Nanobody variants against an AraC-type arabinose-binding/dimerisation domain

The target is a bacterial AraC-type arabinose-binding/dimerisation domain-containing protein.

Target sequence: MAKFEEVKNGVIFPVGEKNEAYAHFFIGQSYLKNLVADPKIDVGVGNVTFEPGCRNNWHIHHDGFQLLLVTGGEGWYQEEGKAAQFLTGGNVIIIHDGVKHWHGAAKNSWFEHLAITAGIPEWLEPVSDELYNQLQK

Starting nanobody: QVQLQESGGGLVQAGGSLRLSCAASERGLPILIWGWYRQAPGKEREFVATILLNGRIDYADSVKGRFTISRDNAKNTVYLQMNSLKPEDTAVYYCAAIIKGGGAWSAYWGQGTQVTVSS

Here is the predicted structure of the unmutated complex.
């Protein structure tokens, strides 16, 4: 049984639906609930839930930023050229304009974070099993 | 609320071509990502192609070299040119749009258009 299985039912915000539109930019299954998706507001706010082992591809936010506010579970965040950071509830990550990064669930845990995002995404290569399976808490 | 309408589907012989179009109901909204997806009976919806506002294009491996995605921002329309069609391409094709709202993540989906490729 995966750690933090209760996260699949939502922590504070709803889990939403399977993330079909972005599925090809992820390995594994994620879920997305838009909380703020108003074209007149320059940021989007979503609740993103990751099944164990699920992670997005490397990507960059251009002319913007992304904030990750971890609400539950265990996960990873990594910038290109740096060691991965282990994440748990209450952790906050600031992703600056132009920074190549990825984030997602730990191998055997559910993971959930809010994402506050501005700018235009550039999606890059998948996070390989080789890199991912070497991560240690 | 943004509504998307696909057109251009139909019956075509293997080796033939079709051009799908999808138009958004509201003008002036910047669409960050246009995408095409397809669903064959009894299967999950699968990715076909995306085109981002910055021009980056991604294709599923199964369609690379045969399909071309393009967009016309003035018309709020995305296109999918499908060449060298195979029976395996038979599916309902859906367009999807992610609207610029500073990074909104929700996709708006069209109703779908049937593409049938006969052998």
């Amino acid at each position: 049984m995966a750690k933090f299985e209760e996260v699949k039912n939502g922590v504070i915000f709803p889990v939403g639906e399977k993330n079909e539109a972005y599925a090809h930019f992820f390995i594994g299954q994620s879920y997305l609930k838009n909380l703020v998706a108003d074209p007149k507001i320059d940021v989007g706010v979503g609740n993103v839930t990751f099944e164990p082992g699920c992670r997005n591809n490397w990507h960059i936010h251009h002319d913007g930023f992304q904030l990750l506010l971890v609400t539950g579970g265990e996960g990873w965040y990594q910038e290109e050229g740096k060691a991965a950071q282990f994440l748990t509830g209450g952790n906050v990550i600031i992703i600056h304009d132009g920074v190549k990064h990825w984030h997602g669930a730990a191998k055997n845990s559910w993971f959930e974070h809010l994402a506050i995002t501005a700018g235009i995404p550039e999606w890059l290569e998948p996070v390989s099993d080789e890199l991912y399976n070497q991560l240690q808490k | 609320q943004v509504q998307l309408q696909e057109s251009g589907g139909g019956l075509v012989q293997a080796g033939g071509s079709l051009r799908l179009s999808c138009a958004a109901s509201e003008r002036g909204l910047p669409i960050l990502i246009w995408g095409w997806y397809r669903q064959a009976p009894g299967k999950e919806r699968e990715f076909v192609a995306t085109i981002l506002l910055n021009g980056r294009i991604d294709y599923a491996d199964s369609v690379k070299g045969r399909f071309t995605i393009s967009r016309d921002n003035a018309k709020n329309t995305v296109y999918l040119q499908m060449n060298s069609l195979k029976p395996e391409d038979t599916a309902v094709y859906y367009c999807a749009a992610i609207i610029k709202g500073g990074g909104a993540w929700s996709a708006y989906w069209g109703q779908g258009t049937q593409v049938t490729v006969s052998s």

All structures and outcomes here are computed, from an assessment of each predicted interface, and none is measured.

The first trial is K100M, in the binder's CDR3 (numbering runs sequentially along each chain). Judged against the starting design, its predicted hold on the target is neither firmer nor looser. Lys100 grazes target Pro39, while methionine rests on target Ile120. The pose shifts and binder Ser106 loses a backbone hydrogen bond to target Asn34, so gains and losses may cancel. Lysine stays.

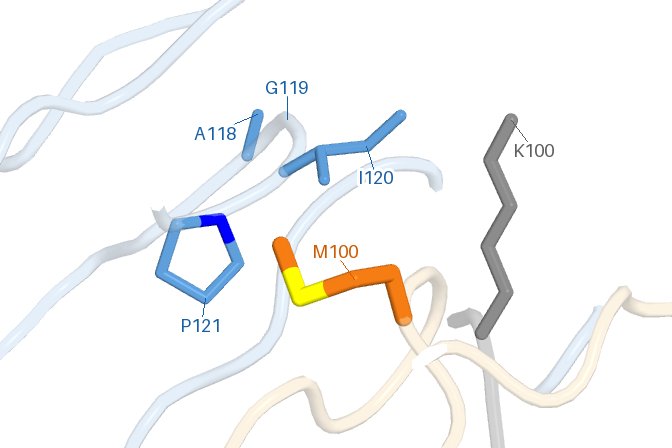
K100M, with the old side chain gray, the new one orange and target Ala118, Gly119, Ile120 and Pro121 blue. The close-ups each come from a single predicted structure, whose polar contacts are dashed; only those that persist from model to model count as bonds in the text.

The G101R variant, set against the starting design, is predicted to be a far stronger binder. Gly101 in CDR3 only skims target residues Ile41 to Gly44, whereas arginine lies against target Ala37. The nanobody resettles, bringing its Leu32 onto target Pro121 and its Ile33 and Leu52 onto target Phe25. That hydrophobic packing may matter more than the new charge. G101R is carried forward.

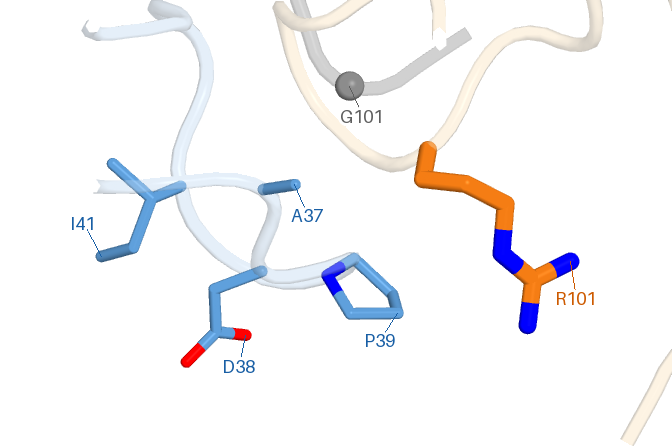
G101R beside target Ala37, Asp38, Pro39 and Ile41.

The form with I98W and G103F performs far worse in the prediction than the best design so far. Within CDR3, Ile98 normally sits against target Tyr22, and Gly103 makes backbone-to-backbone hydrogen bonds with target Ile41 and Gly44. The variant cannot be placed reliably, so crowding by the two aromatic side chains is only a guess.

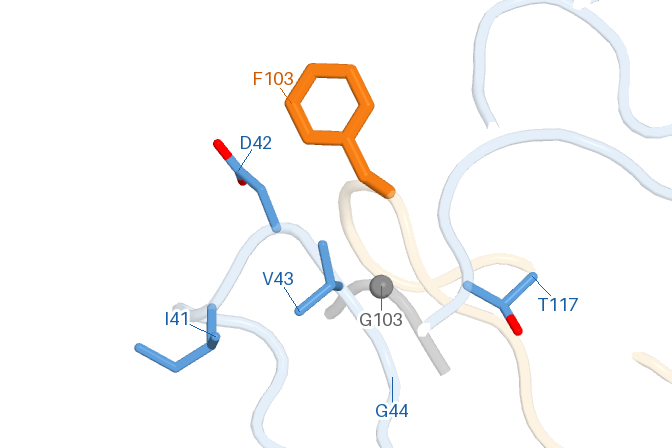
G103F with target Ile41 to Gly44 and Thr117.

If the binder is given I98S and G102Q, it is expected to bind far worse than the best design so far. The small, polar serine hardly reaches target Tyr22, which isoleucine covered. Gln102 meets target Gly44, where glycine made only glancing contacts nearby, but the pose moves and binder Ile33 leaves target Phe25. Either mutation could be responsible.

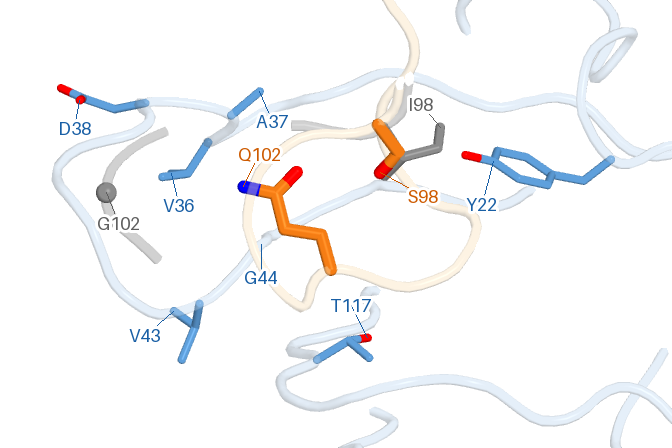
G102Q and I98S near target Tyr22, Ala37 and Gly44, with the old binder laid onto the new pose.

With R56F and G103D, the modelled hold is far looser than that of the best design so far. Arg56 in CDR2 hydrogen-bonds to the backbone of target Trp123 and Leu124, which a phenylalanine side chain cannot do, and aspartate adds bulk and charge where binder Gly103 meets the target backbone. No trustworthy pose emerges to show which matters more.

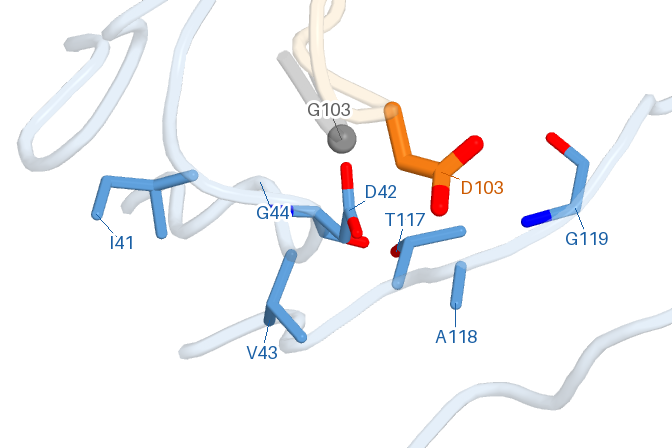
G103D with target Ile41 to Gly44 and Thr117 to Gly119.

The variant combining G103M and A104H is a weaker predicted binder than the best design so far. Met103 contacts target Asp42 and Ala118, trading the backbone bonds with Ile41 and Gly44 for one with Gly119. His104 keeps alanine's contact with target Ala37 and extends to Val43 and Gly44. The added packing apparently does not repay the rearrangement of CDR3.

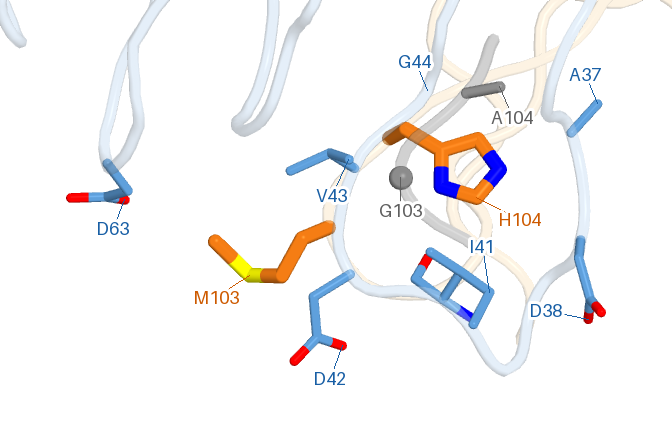
G103M and A104H among target Ala37, Ile41, Asp42, Val43 and Gly44.

The form with G103Y and S106H is computed to perform far worse than the best design so far. It replaces both the backbone-bonded glycine and a serine that hydrogen-bonds to target Asn34. The rings may be too large for this stretch of CDR3, but the structure is too uncertain to tell.

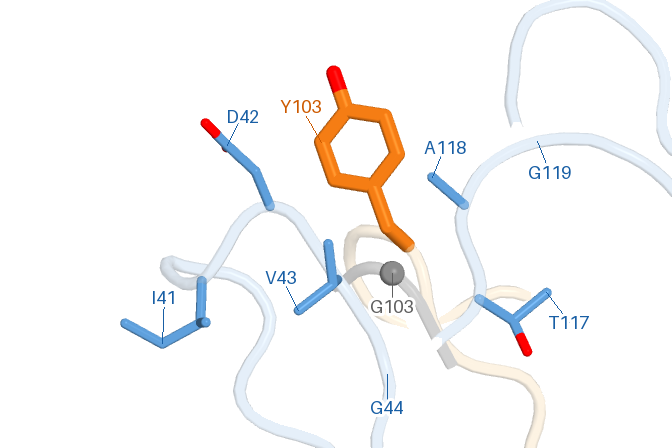
G103Y with target Ile41 to Gly44 and Thr117 to Gly119.

Given R101G and W105E, the nanobody is expected to bind better than the best design so far. Restoring glycine gives up the packing against target Ala37. Trp105 lay on target Ile120 and Pro121, bonding to the Gly119 backbone and, through its own backbone, to Tyr22. Glu105 stays against Pro121, but bonds to target Tyr22 through its side chain and Asn34 through its backbone, while binder Lys100 picks up the bond to Gly119. A carboxylate suits a tyrosine hydroxyl, which plausibly helps, although neither mutation is tested alone. Both are carried forward.

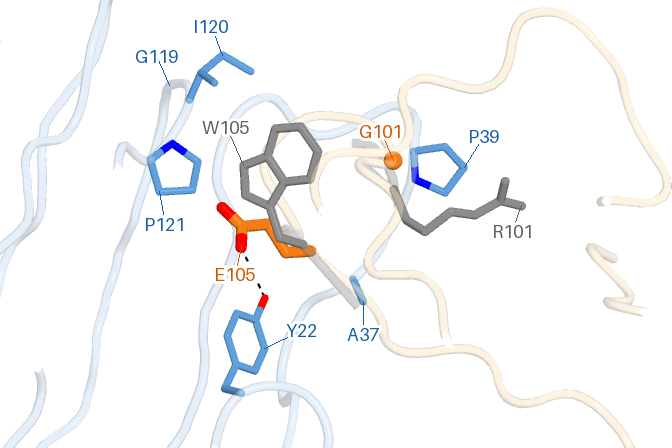
W105E and R101G with target Tyr22, Ala37, Pro39 and Gly119 to Pro121.

Judged against the best design so far, the variant with L52Y and R56F has a far looser predicted hold. In CDR2, position 52 leaves target Phe25 for Ile120, Pro121 and Trp123. Phe56 lies against target His62 and Glu122, without arginine's backbone bonds. The shifted pose also takes binder Ile33 off Phe25, so the new aromatic contacts seem to displace a better arrangement.

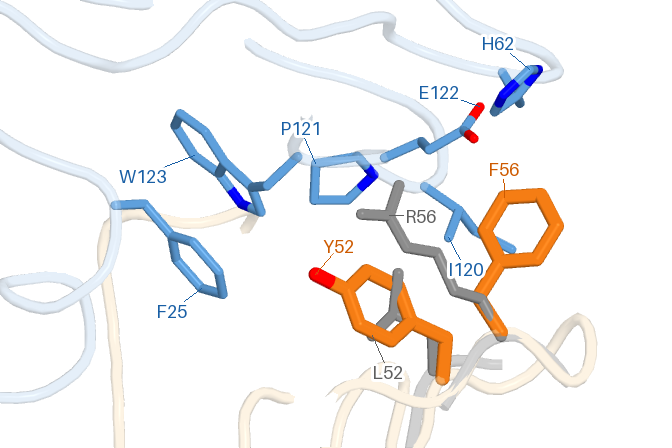
L52Y and R56F near target Phe25, His62 and Ile120 to Trp123, with the old binder laid onto the new pose.

D58E with S106I gives a binder predicted to be equivalent to the best design so far, and neither is kept. Glu58 in CDR2 preserves aspartate's hydrogen bond and packing with target His24, suggesting that either acid fits. Ile106 makes closer contact with target Ala37 than serine did, while binder Glu105 loses its backbone bond to target Asn34.

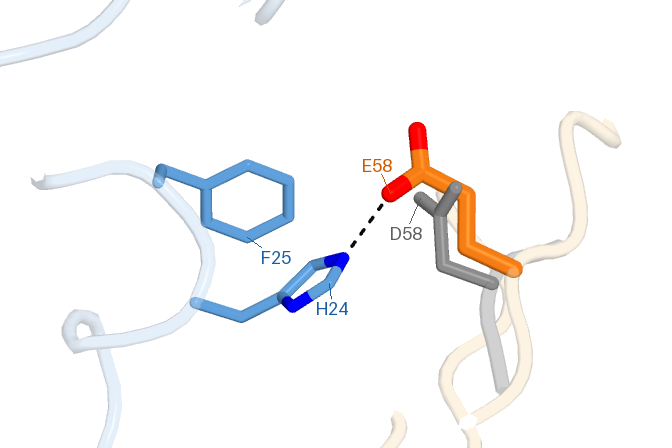
D58E beside target His24 and Phe25.

The form carrying R56Y and I98V performs far worse in the model than the best design so far. Val98 still touches target Tyr22, but Tyr56 settles on target Phe25 in place of bonding to Trp123 and Leu124. As the pose shifts, binder Lys100 and Gly103 lose their bonds to target Gly119 and Ile41, respectively. Losing arginine is a plausible cause, though the shorter valine may contribute.

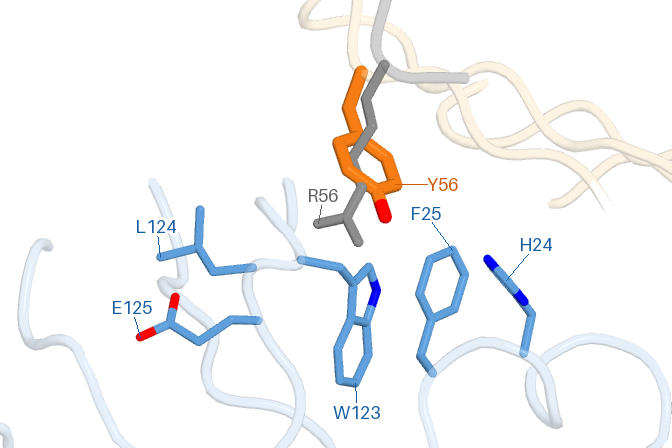
R56Y with target His24, Phe25 and Trp123 to Glu125.

If the binder receives I98L and E105N, it is expected to bind far worse than the best design so far. Leucine remains against target Tyr22. Asn105 touches target Tyr22 and Leu32 but makes neither of glutamate's hydrogen bonds. In the altered pose, the binder's own Leu32 and Ile33 come off target Pro121 and Phe25, so even mild-looking changes can disturb another loop.

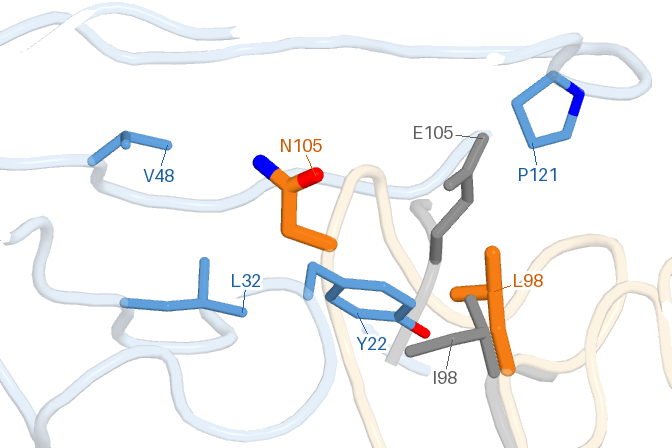
E105N and I98L near target Tyr22, Leu32 and Pro121, with the old binder laid onto the new pose.

With G102D and E105Y, the computed hold is far looser than that of the best design so far. Asp102, like glycine, scarcely engages the target. Tyr105 leans on target Tyr22 without the hydrogen bond, and binder Ile33 and Leu52 both lose target Phe25. Aromatic contact seems a poor substitute for glutamate's polar bonds, although aspartate could also strain the loop.

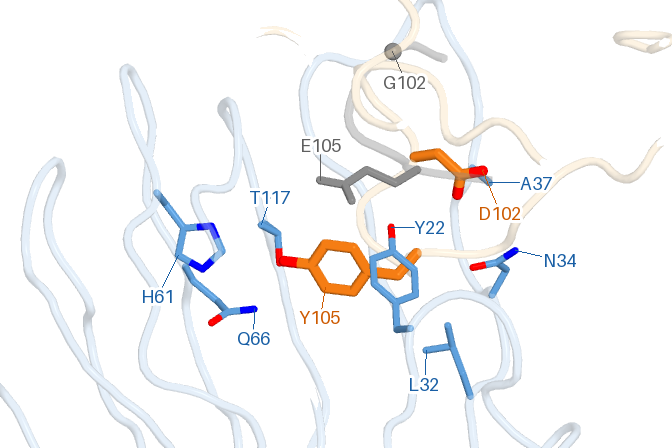
E105Y and G102D near target Tyr22, Asn34 and Ala37, with the old binder laid onto the new pose.

The variant with E105A and S106V, set against the best design so far, is a weaker predicted binder. Alanine loses the bonds to target Tyr22 and Asn34 and the contact with Pro121. Valine, like serine, merely brushes target Asn34 and Ala37, making the missing glutamate the likelier explanation.

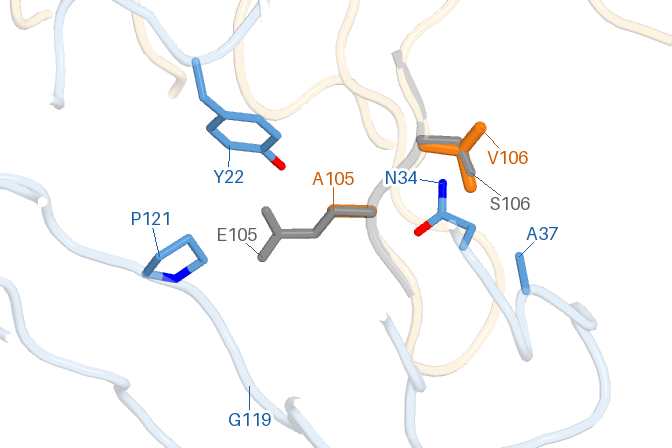
E105A and S106V with target Tyr22, Asn34, Ala37 and Pro121.

The G103S form is predicted to perform far worse than the best design so far. Serine touches target Gly44, but the backbone bonds to Ile41 and Gly44 disappear. The pose changes, pulling binder Ile33 and Leu52 away from target Phe25. This trial isolates position 103 and suggests that the loop needs glycine's small size or backbone freedom to pair with the target here.

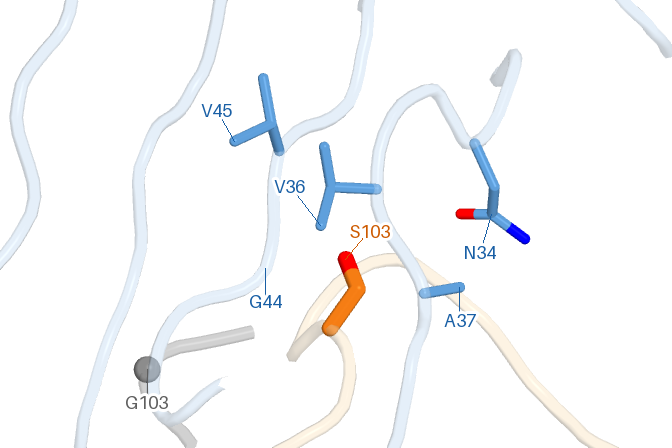
G103S near target Asn34, Ala37 and Gly44, with the old binder laid onto the new pose.

Given P30L in CDR1 and G101Q in CDR3, the nanobody is expected to bind better than the best design so far. Pro30 had no steady contact, and leucine only just reaches target Ile120. Gln101 skims target Ala37 to Pro39, much as glycine did. Binder Tyr37 gains a hydrogen bond to the backbone of target Glu20, while binder Lys100 loses its packing against Ile120. These contacts do not clearly explain the gain. Both mutations are carried forward.

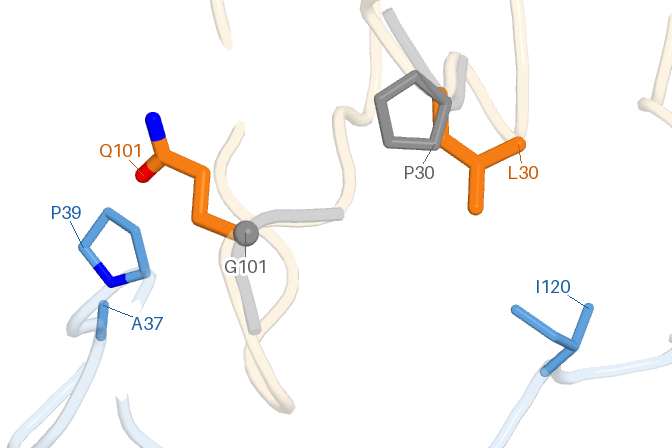
G101Q and P30L with target Ala37, Pro39 and Ile120.

Judged against the best design so far, the D58N variant's predicted hold is looser. Asparagine still rests against target His24 but no longer hydrogen-bonds to it, and binder Tyr37 loses its bond to target Glu20. Since the size hardly changes, the carboxylate appears to be what suits this histidine, consistent with glutamate keeping the bond earlier.

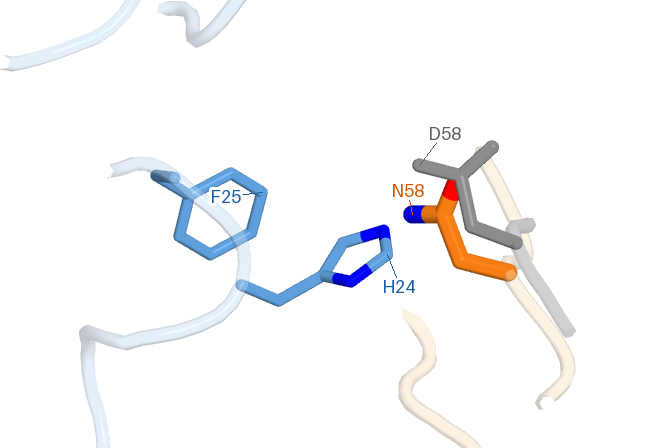
D58N beside target His24 and Phe25.

The variant with K100Y and S106N is modelled as a far weaker binder than the best design so far. Tyr100 keeps the bond to the backbone of target Gly119 and adds packing there and on Ile120, while Asn106 remains peripheral. However, binder Gly103, Glu105 and Tyr37 lose bonds to target Ile41, Asn34 and Glu20, respectively. The local gain seems to come at the expense of the wider network.

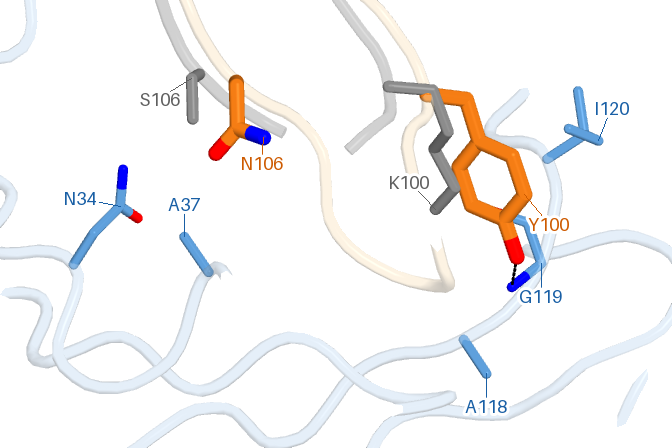
K100Y and S106N with target Asn34, Ala37 and Ala118 to Ile120.

The best design overall differs from the start by P30L, G101Q and W105E. It is predicted to bind far better than the starting nanobody, and its interface is modelled with confidence.

Final sequence: QVQLQESGGGLVQAGGSLRLSCAASERGLLILIWGWYRQAPGKEREFVATILLNGRIDYADSVKGRFTISRDNAKNTVYLQMNSLKPEDTAVYYCAAIIKQGGAESAYWGQGTQVTVSS

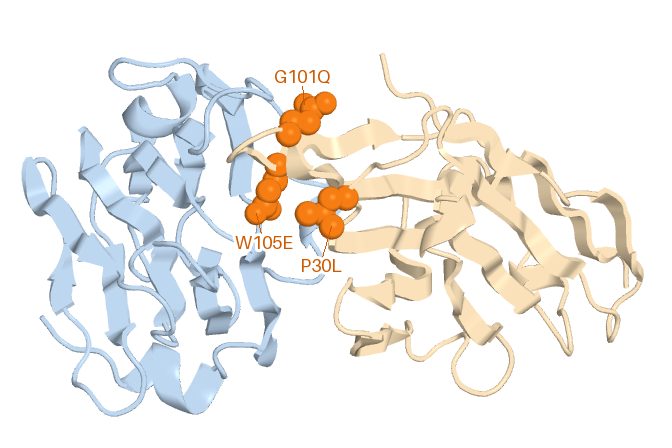
The whole final complex, with the target pale blue, the binder pale orange and the side chains that differ from the start as orange spheres.

The predictions favor a binder that covers the target's exposed rings with aliphatic side chains: Ile33 and Ile98 on target Tyr22, Ile33 and Leu52 on target Phe25, and Leu32 on target Pro121 and neighbouring Ile120. Binder Ala104 meets target Ala37. From the framework, Phe47 lies on target His24, while Trp109 and Tyr37 engage target Glu20 and Ala21. Of these, only positions 52, 98 and 104 are varied, always alongside another mutation.

Around that packing, the predictions favor specific hydrogen bonds. The clearest preferences are glycine at binder position 103, pairing with the backbone of target Ile41 and Gly44, and an acid at 58 for target His24. Paired mutations also support Glu105 for target Tyr22 and Asn34, Arg56 for the backbone of target Trp123 and Leu124, and, less directly, Lys100 near target Gly119. Binder Leu30 and Gln101 are favored together at the rim.

The changes to avoid, on these predictions, are a side chain at binder position 103, a neutral amide at 58 and, more tentatively, aromatics at 56 or replacements for Ile98 and Glu105. Extra local contact tends not to help when it comes with broken backbone hydrogen bonds or a pose that draws the binder's Ile33 and Leu52 off target Phe25.